User: The target is a SiaC family regulatory phosphoprotein domain-containing protein from Cytophagales.

Target sequence: MENLSIEPSKFSPQVDFDGDTGSLEIKGASFMEHPLEFYDPILAWLDQFAKVPHPKSTLKVHLSYFNSGSSGIIFDIFQLLEEKAAMSPVSIEWHVDPNDEEMLAEGEEFKECFEKLDFNIIQN

Starting minibinder: SFRATVNTILDILSKILKALLYIFLHVNAVRDSSDGKSKRYSKAGDTKKANYYKKIVEKLDPILAVLKAAMAAVKASRKILKSL

Computed backbone of the complex, before any changes:
């Protein structure tokens, strides 16, 4: 499948998904007023990616901020990847900036809900 | 067996926790959107629409609080069962 690359903007994160290696990254901030328009192609890509086994898949998430509208979409991303984890190994790296207690708490909340994912909280 | 029963209950609680988080995130998105609309209409002088959305926020906030409490209760139950 084709790789997905999206450049960051003021309100949207950088996205680099490599479908051959299973190396996936979302980095920056997500506070678009209508985040679903941005995430629709990402969700469609991940839906297809989740149907194909890989030796290992890793999603790195490093968001300095995300709004409430993005929260449900982030949940959907993890749900798709948890479904893939039943087929082949999937790891999540949730990267937290120094002293960001809120982002740490958000990561712990997702980690607790997605027990079938290898969900790793990375504090910098 | 005891262990199998505990594991079954843990699996059920994990599904409940995930469902509660999903509901919480979606209700919270509606609450925040309504709060934003209320403030924008208030600034524009449309008191009627501002109050409409303010009342939605007022109804959703206690629902969000109940969902948080339910998630905390499920987490506590899972912790106890995992220690057995």

Every structure and binding outcome here is computed, not measured.

What does L25A do to the binder?

Expert: It is expected to reduce affinity sharply. In the binder's first helix, L25 rests against the target's S71, G72, F75 and F110. With alanine, no reliable binding arrangement emerges, probably because a methyl group cannot fill that largely nonpolar patch. The starting design remains the incumbent, the best so far.

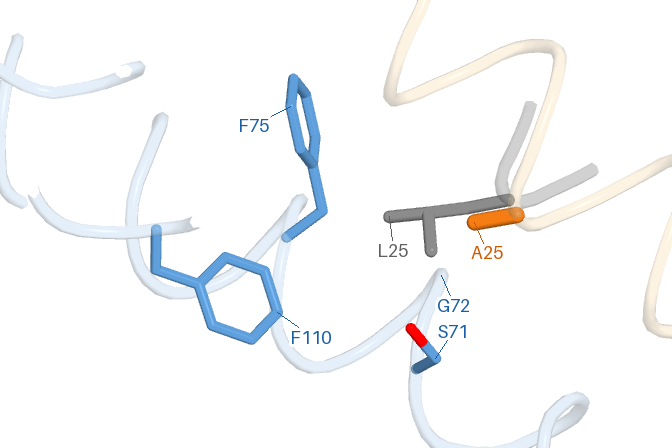
L25A beside target S71, G72, F75 and F110, with the old side chain gray, the new one orange and target residues blue. In every panel, a dashed line is a polar contact in that particular model; the discussion ignores those that don't recur across predictions.

User: How about S14F with Y22M?

Expert: The pair comes out far behind in the prediction. Both sit in the first helix. Position 14 trades a hydrogen bond to target E115 for packing against C113 and E115, while M22 touches target F75 as tyrosine did. A nonpolar ring may suit the acidic E115 poorly, but neither change is tested alone.

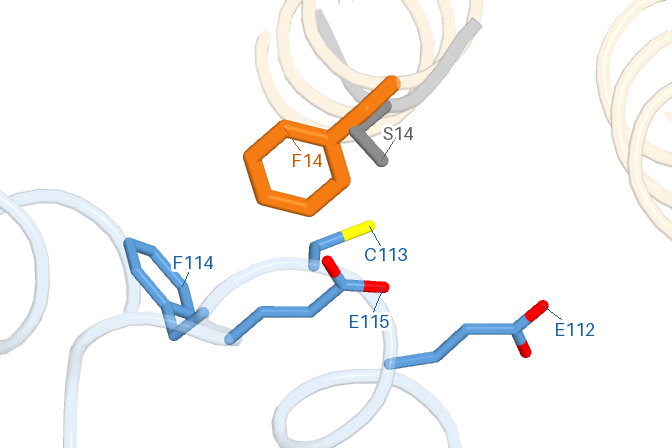
S14F near target C113 and E115.

User: And L17R with L25T?

Expert: This candidate is predicted to destabilize the complex severely. First-helix L17 lies against target E112 and C113, and L25 against F75 and F110. The variant has no dependable placement. Putting charged and polar groups in place of these leucines plausibly costs hydrophobic packing.

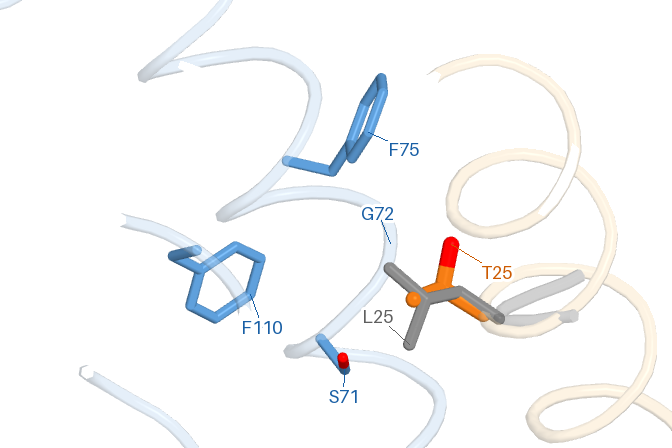
L25T among target S71, G72, F75 and F110.

User: What if L25R and A29R go in together?

Expert: The modelled interaction gets much weaker. A29, a turn beyond L25, only grazes target S68 and G69. The arginines cannot be placed with confidence, and I suspect that long, charged side chains fit badly against this closely approached target helix.

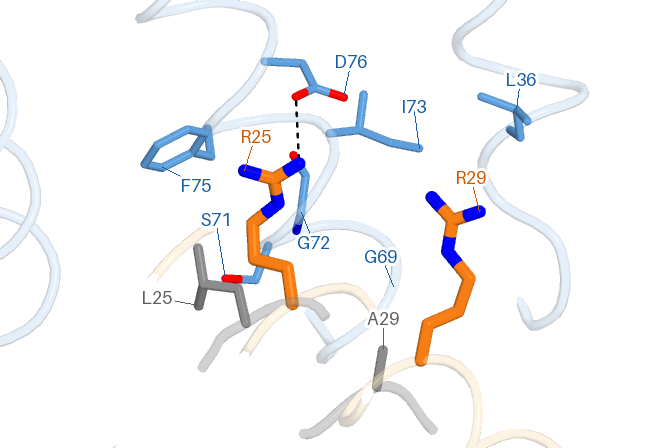
L25R and A29R facing target G69, G72, F75 and D76.

User: What about K18M and D32L?

Expert: Together they are predicted to be very harmful. On the first helix, K18 lies along target F75 and F114 and forms a salt bridge with E82, while D32 hydrogen-bonds to S68. The nonpolar replacements can supply neither polar link, which may explain why the docking becomes uncertain.

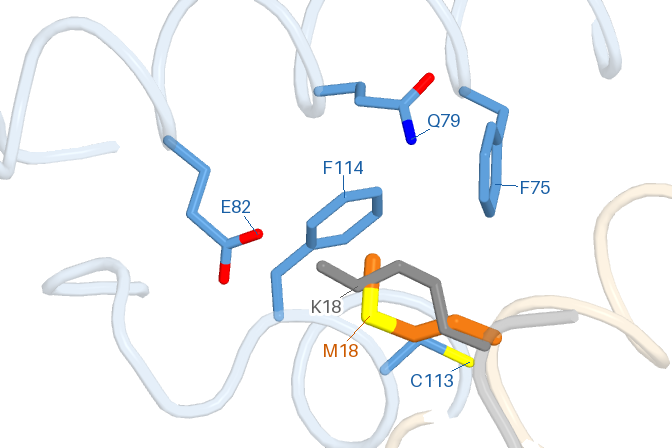
K18M near target F75, E82 and F114.

User: How does L25Y fare alongside K75D?

Expert: A large drop in affinity is expected, with no trustworthy pose. The binder's K75, in its second helix, pairs with target E109 and E112, so aspartate would likely turn attraction into repulsion. Tyrosine may also crowd the leucine's site.

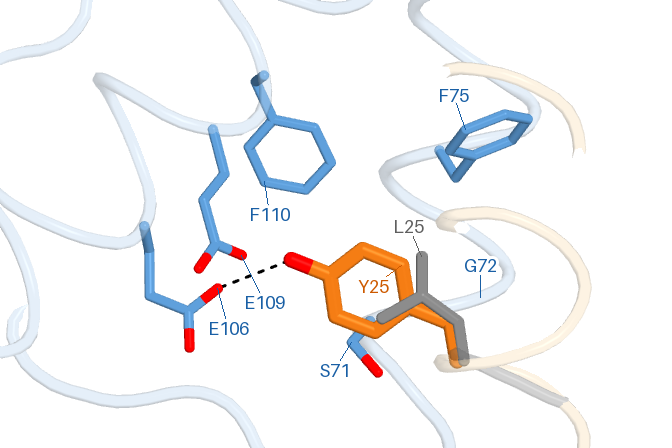
L25Y beside target S71, F75 and F110.

User: Suppose the changes are L17W and K18R.

Expert: That candidate falls well behind in the prediction. W17 touches target E109 and C113 instead of E112 and C113. R18 keeps lysine's contacts and adds a hydrogen bond to the C113 backbone, while binder K75 stops packing against E112. These shifts do not readily explain so large a loss.

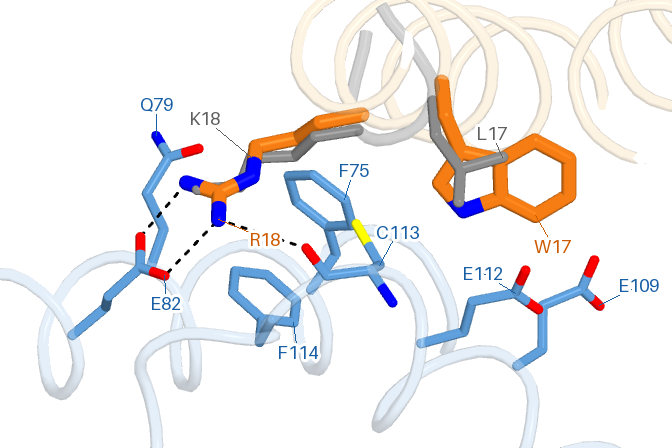
L17W and K18R near target F75, E82, E109 and C113.

User: And D32W with K75E?

Expert: They are predicted to destabilize the complex greatly, leaving no credible arrangement. Tryptophan replaces the small hydrogen-bonding partner of target S68, and position 75 again presents an acid to target E109 and E112. Either could be responsible.

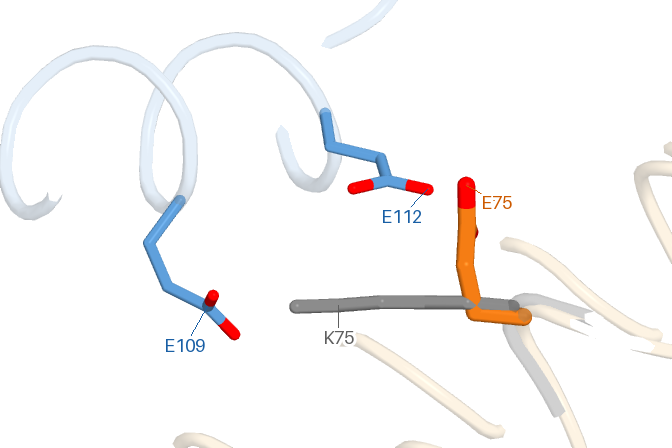
K75E, laid onto the earlier design's pose, near target E109 and E112.

User: What does R78F do alone?

Expert: The modelled interaction gets weaker. Second-helix R78 forms a salt bridge with target E115, whereas phenylalanine merely leans on it. Binder K82 also loses its bridge to E115, suggesting that this acidic edge prefers charge to nonpolar bulk.

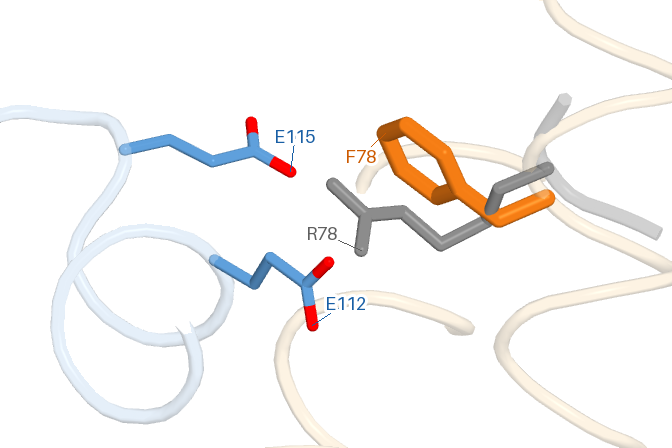
R78F beside target E112 and E115.

User: And L17F?

Expert: It is predicted to be harmful. F17 keeps leucine's contacts with target E112 and C113, and binder K18 gains a hydrogen bond to Q79. However, binder K75 loses its bridges to E109 and E112, so the ring may disturb neighboring charge pairs.

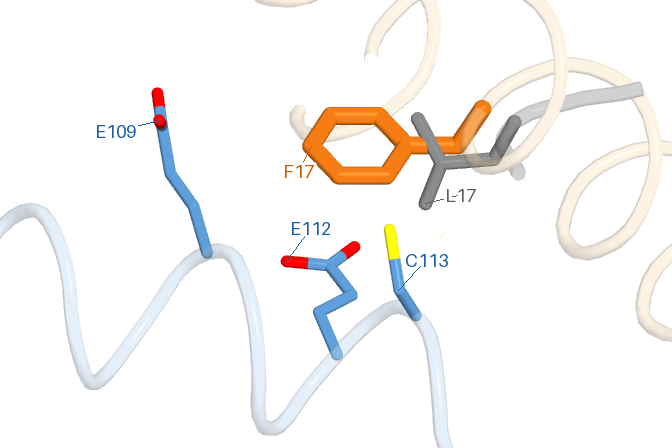
L17F near target E109, E112 and C113.

User: How about S14R with A72K?

Expert: This pair is expected to enhance affinity and becomes the incumbent. Where serine only hydrogen-bonded to target E115, R14 bridges to E82 and E115 and hydrogen-bonds to the C113 backbone, despite the like charge of target K116 nearby. Binder K18 gains Q79, and K75 shifts from E112 toward E109. Second-helix K72, like the alanine before it, makes no lasting contact. Arginine looks the likelier contributor, though the changes arrive together.

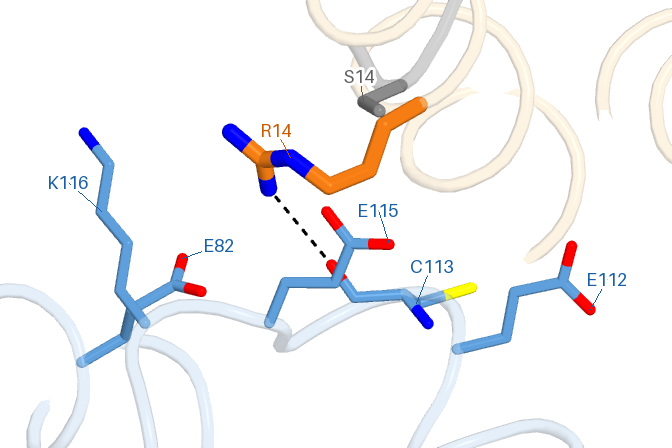
S14R among target E82, C113, E115 and K116.

User: On that incumbent, what do K18R and Y22L do?

Expert: A steep loss of affinity is predicted. R18 retains target E82 and bonds to the C113 backbone, but drops the link to Q79. L22 still touches target F75. Elsewhere, binder R14 loses its E115 bridge, L25 loses F110 and H26 loses G72, hinting that the first helix sits less snugly.

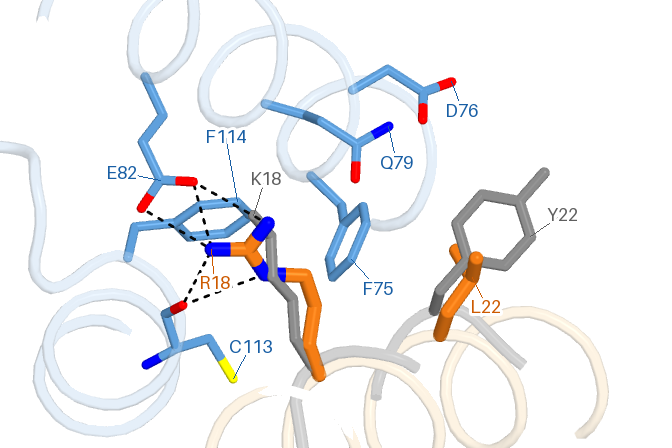
K18R and Y22L near target F75, Q79 and E82.

User: What about R14S with N28V?

Expert: They come out behind in the prediction. S14 scarcely reaches target E115, giving up arginine's salt bridges and backbone bond. First-helix V28 packs against target S68, which asparagine only brushed. Binder K72 is still present, which fits arginine driving the earlier gain, although N28V clouds the comparison.

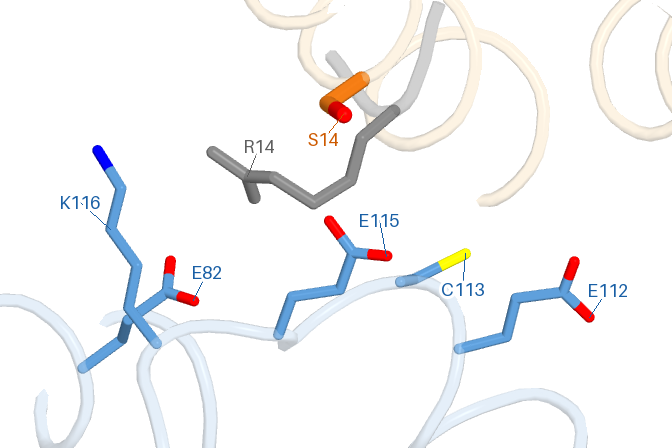
R14S near target E82, C113 and E115.

User: And L25W with R78S?

Expert: The modelled interaction becomes far weaker, and the binder's position is unresolved. Tryptophan may be too large for leucine's place against target S71, F75 and F110. Serine, meanwhile, cannot replace the incumbent's salt bridges from R78 to target E112 and E115.

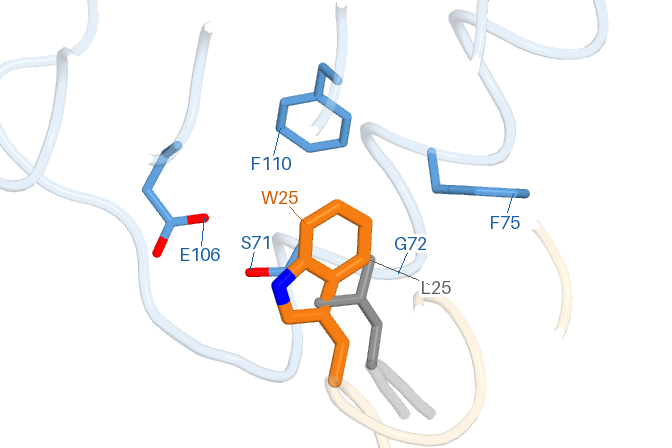
L25W beside target S71, F75 and F110.

User: What happens with R14Q?

Expert: It is predicted to be harmless, about level with the incumbent, which keeps R14. Glutamine gives up the salt bridges but hydrogen-bonds to the backbone of target E112 and C113 and packs against E115. Reaching that backbone with a polar group may matter more here than charge.

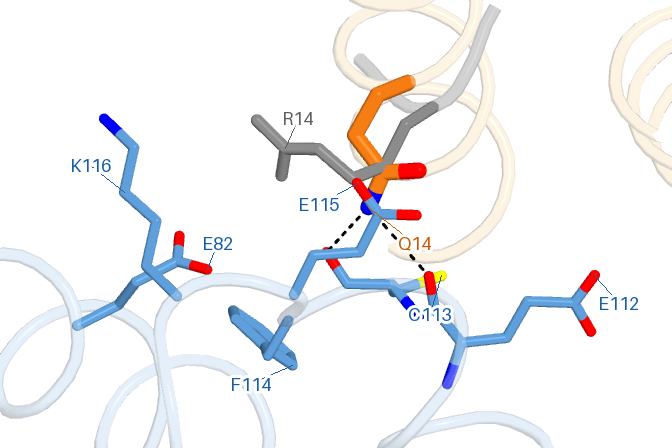
R14Q near target E112, C113 and E115.

User: How does M71K fare?

Expert: It is predicted to stabilize the complex, making this the new incumbent. The second-helix methionine hardly meets target E109, whereas lysine forms a salt bridge with it. That pairing apparently outweighs the loss of binder R78's bridge to E115.

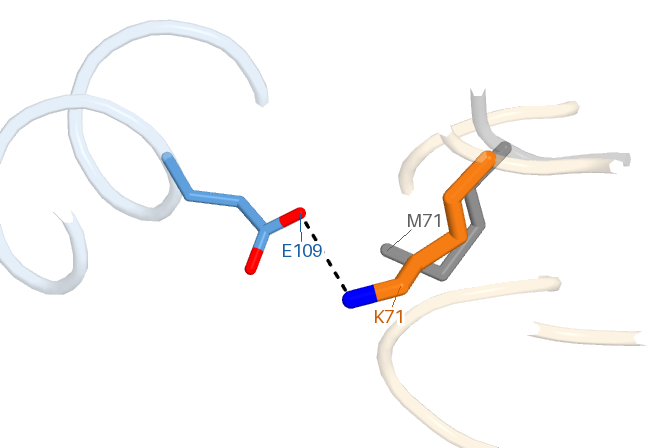
M71K beside target E109.

User: And Y22W?

Expert: Expected affinity is essentially unchanged, so Y22 stays. Tryptophan keeps the contact with target F75 and adds a hydrogen bond to D76, while binder L25 regains G72. The added contacts bring no clear predicted benefit.

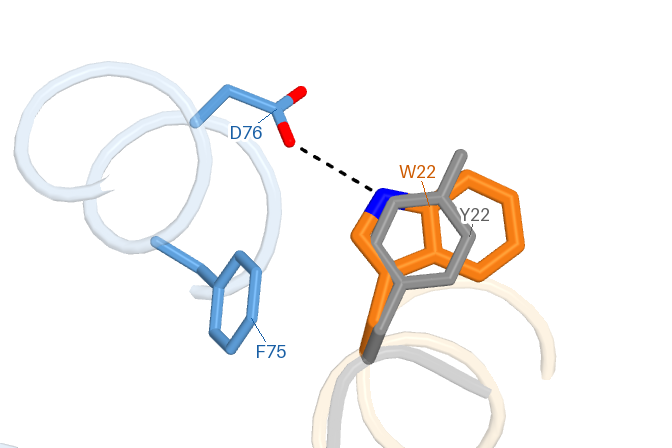
Y22W near target F75 and D76.

User: Which design is best overall, and what does this target want?

Expert: The incumbent, carrying S14R, M71K and A72K, comes out far ahead of the start in the prediction, with a confidently modelled interface.

Final sequence: SFRATVNTILDILRKILKALLYIFLHVNAVRDSSDGKSKRYSKAGDTKKANYYKKIVEKLDPILAVLKAAKKAVKASRKILKSL

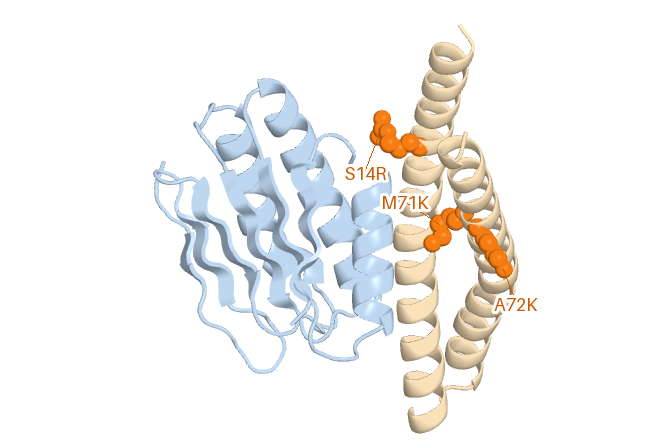
The whole final complex, with the target pale blue, the binder pale orange and side chains that differ from the start as orange spheres.

The predictions favor a leucine core on the binder's first helix. L25 and the never-varied L21 cover target F75 and F110, while L17 meets E112 and C113. Tyrosine or tryptophan serves at position 22.

Around that core, they favor a long polar side chain at 14, arginine or glutamine, reaching the target's C113 backbone. They also favor keeping K18 against target Q79 and E82, and D32 against S68, although those positions change only in pairs. Binder R40, also never varied, bridges to target E33. On the second helix, positive side chains at 71, 75 and 78 complement target E109 and E112.

The predictions argue against shrinking L25 or putting a ring at 17 or 78. Bulky or polar residues at 25 and acids at 75 also look unfavorable, though that evidence comes from combined changes.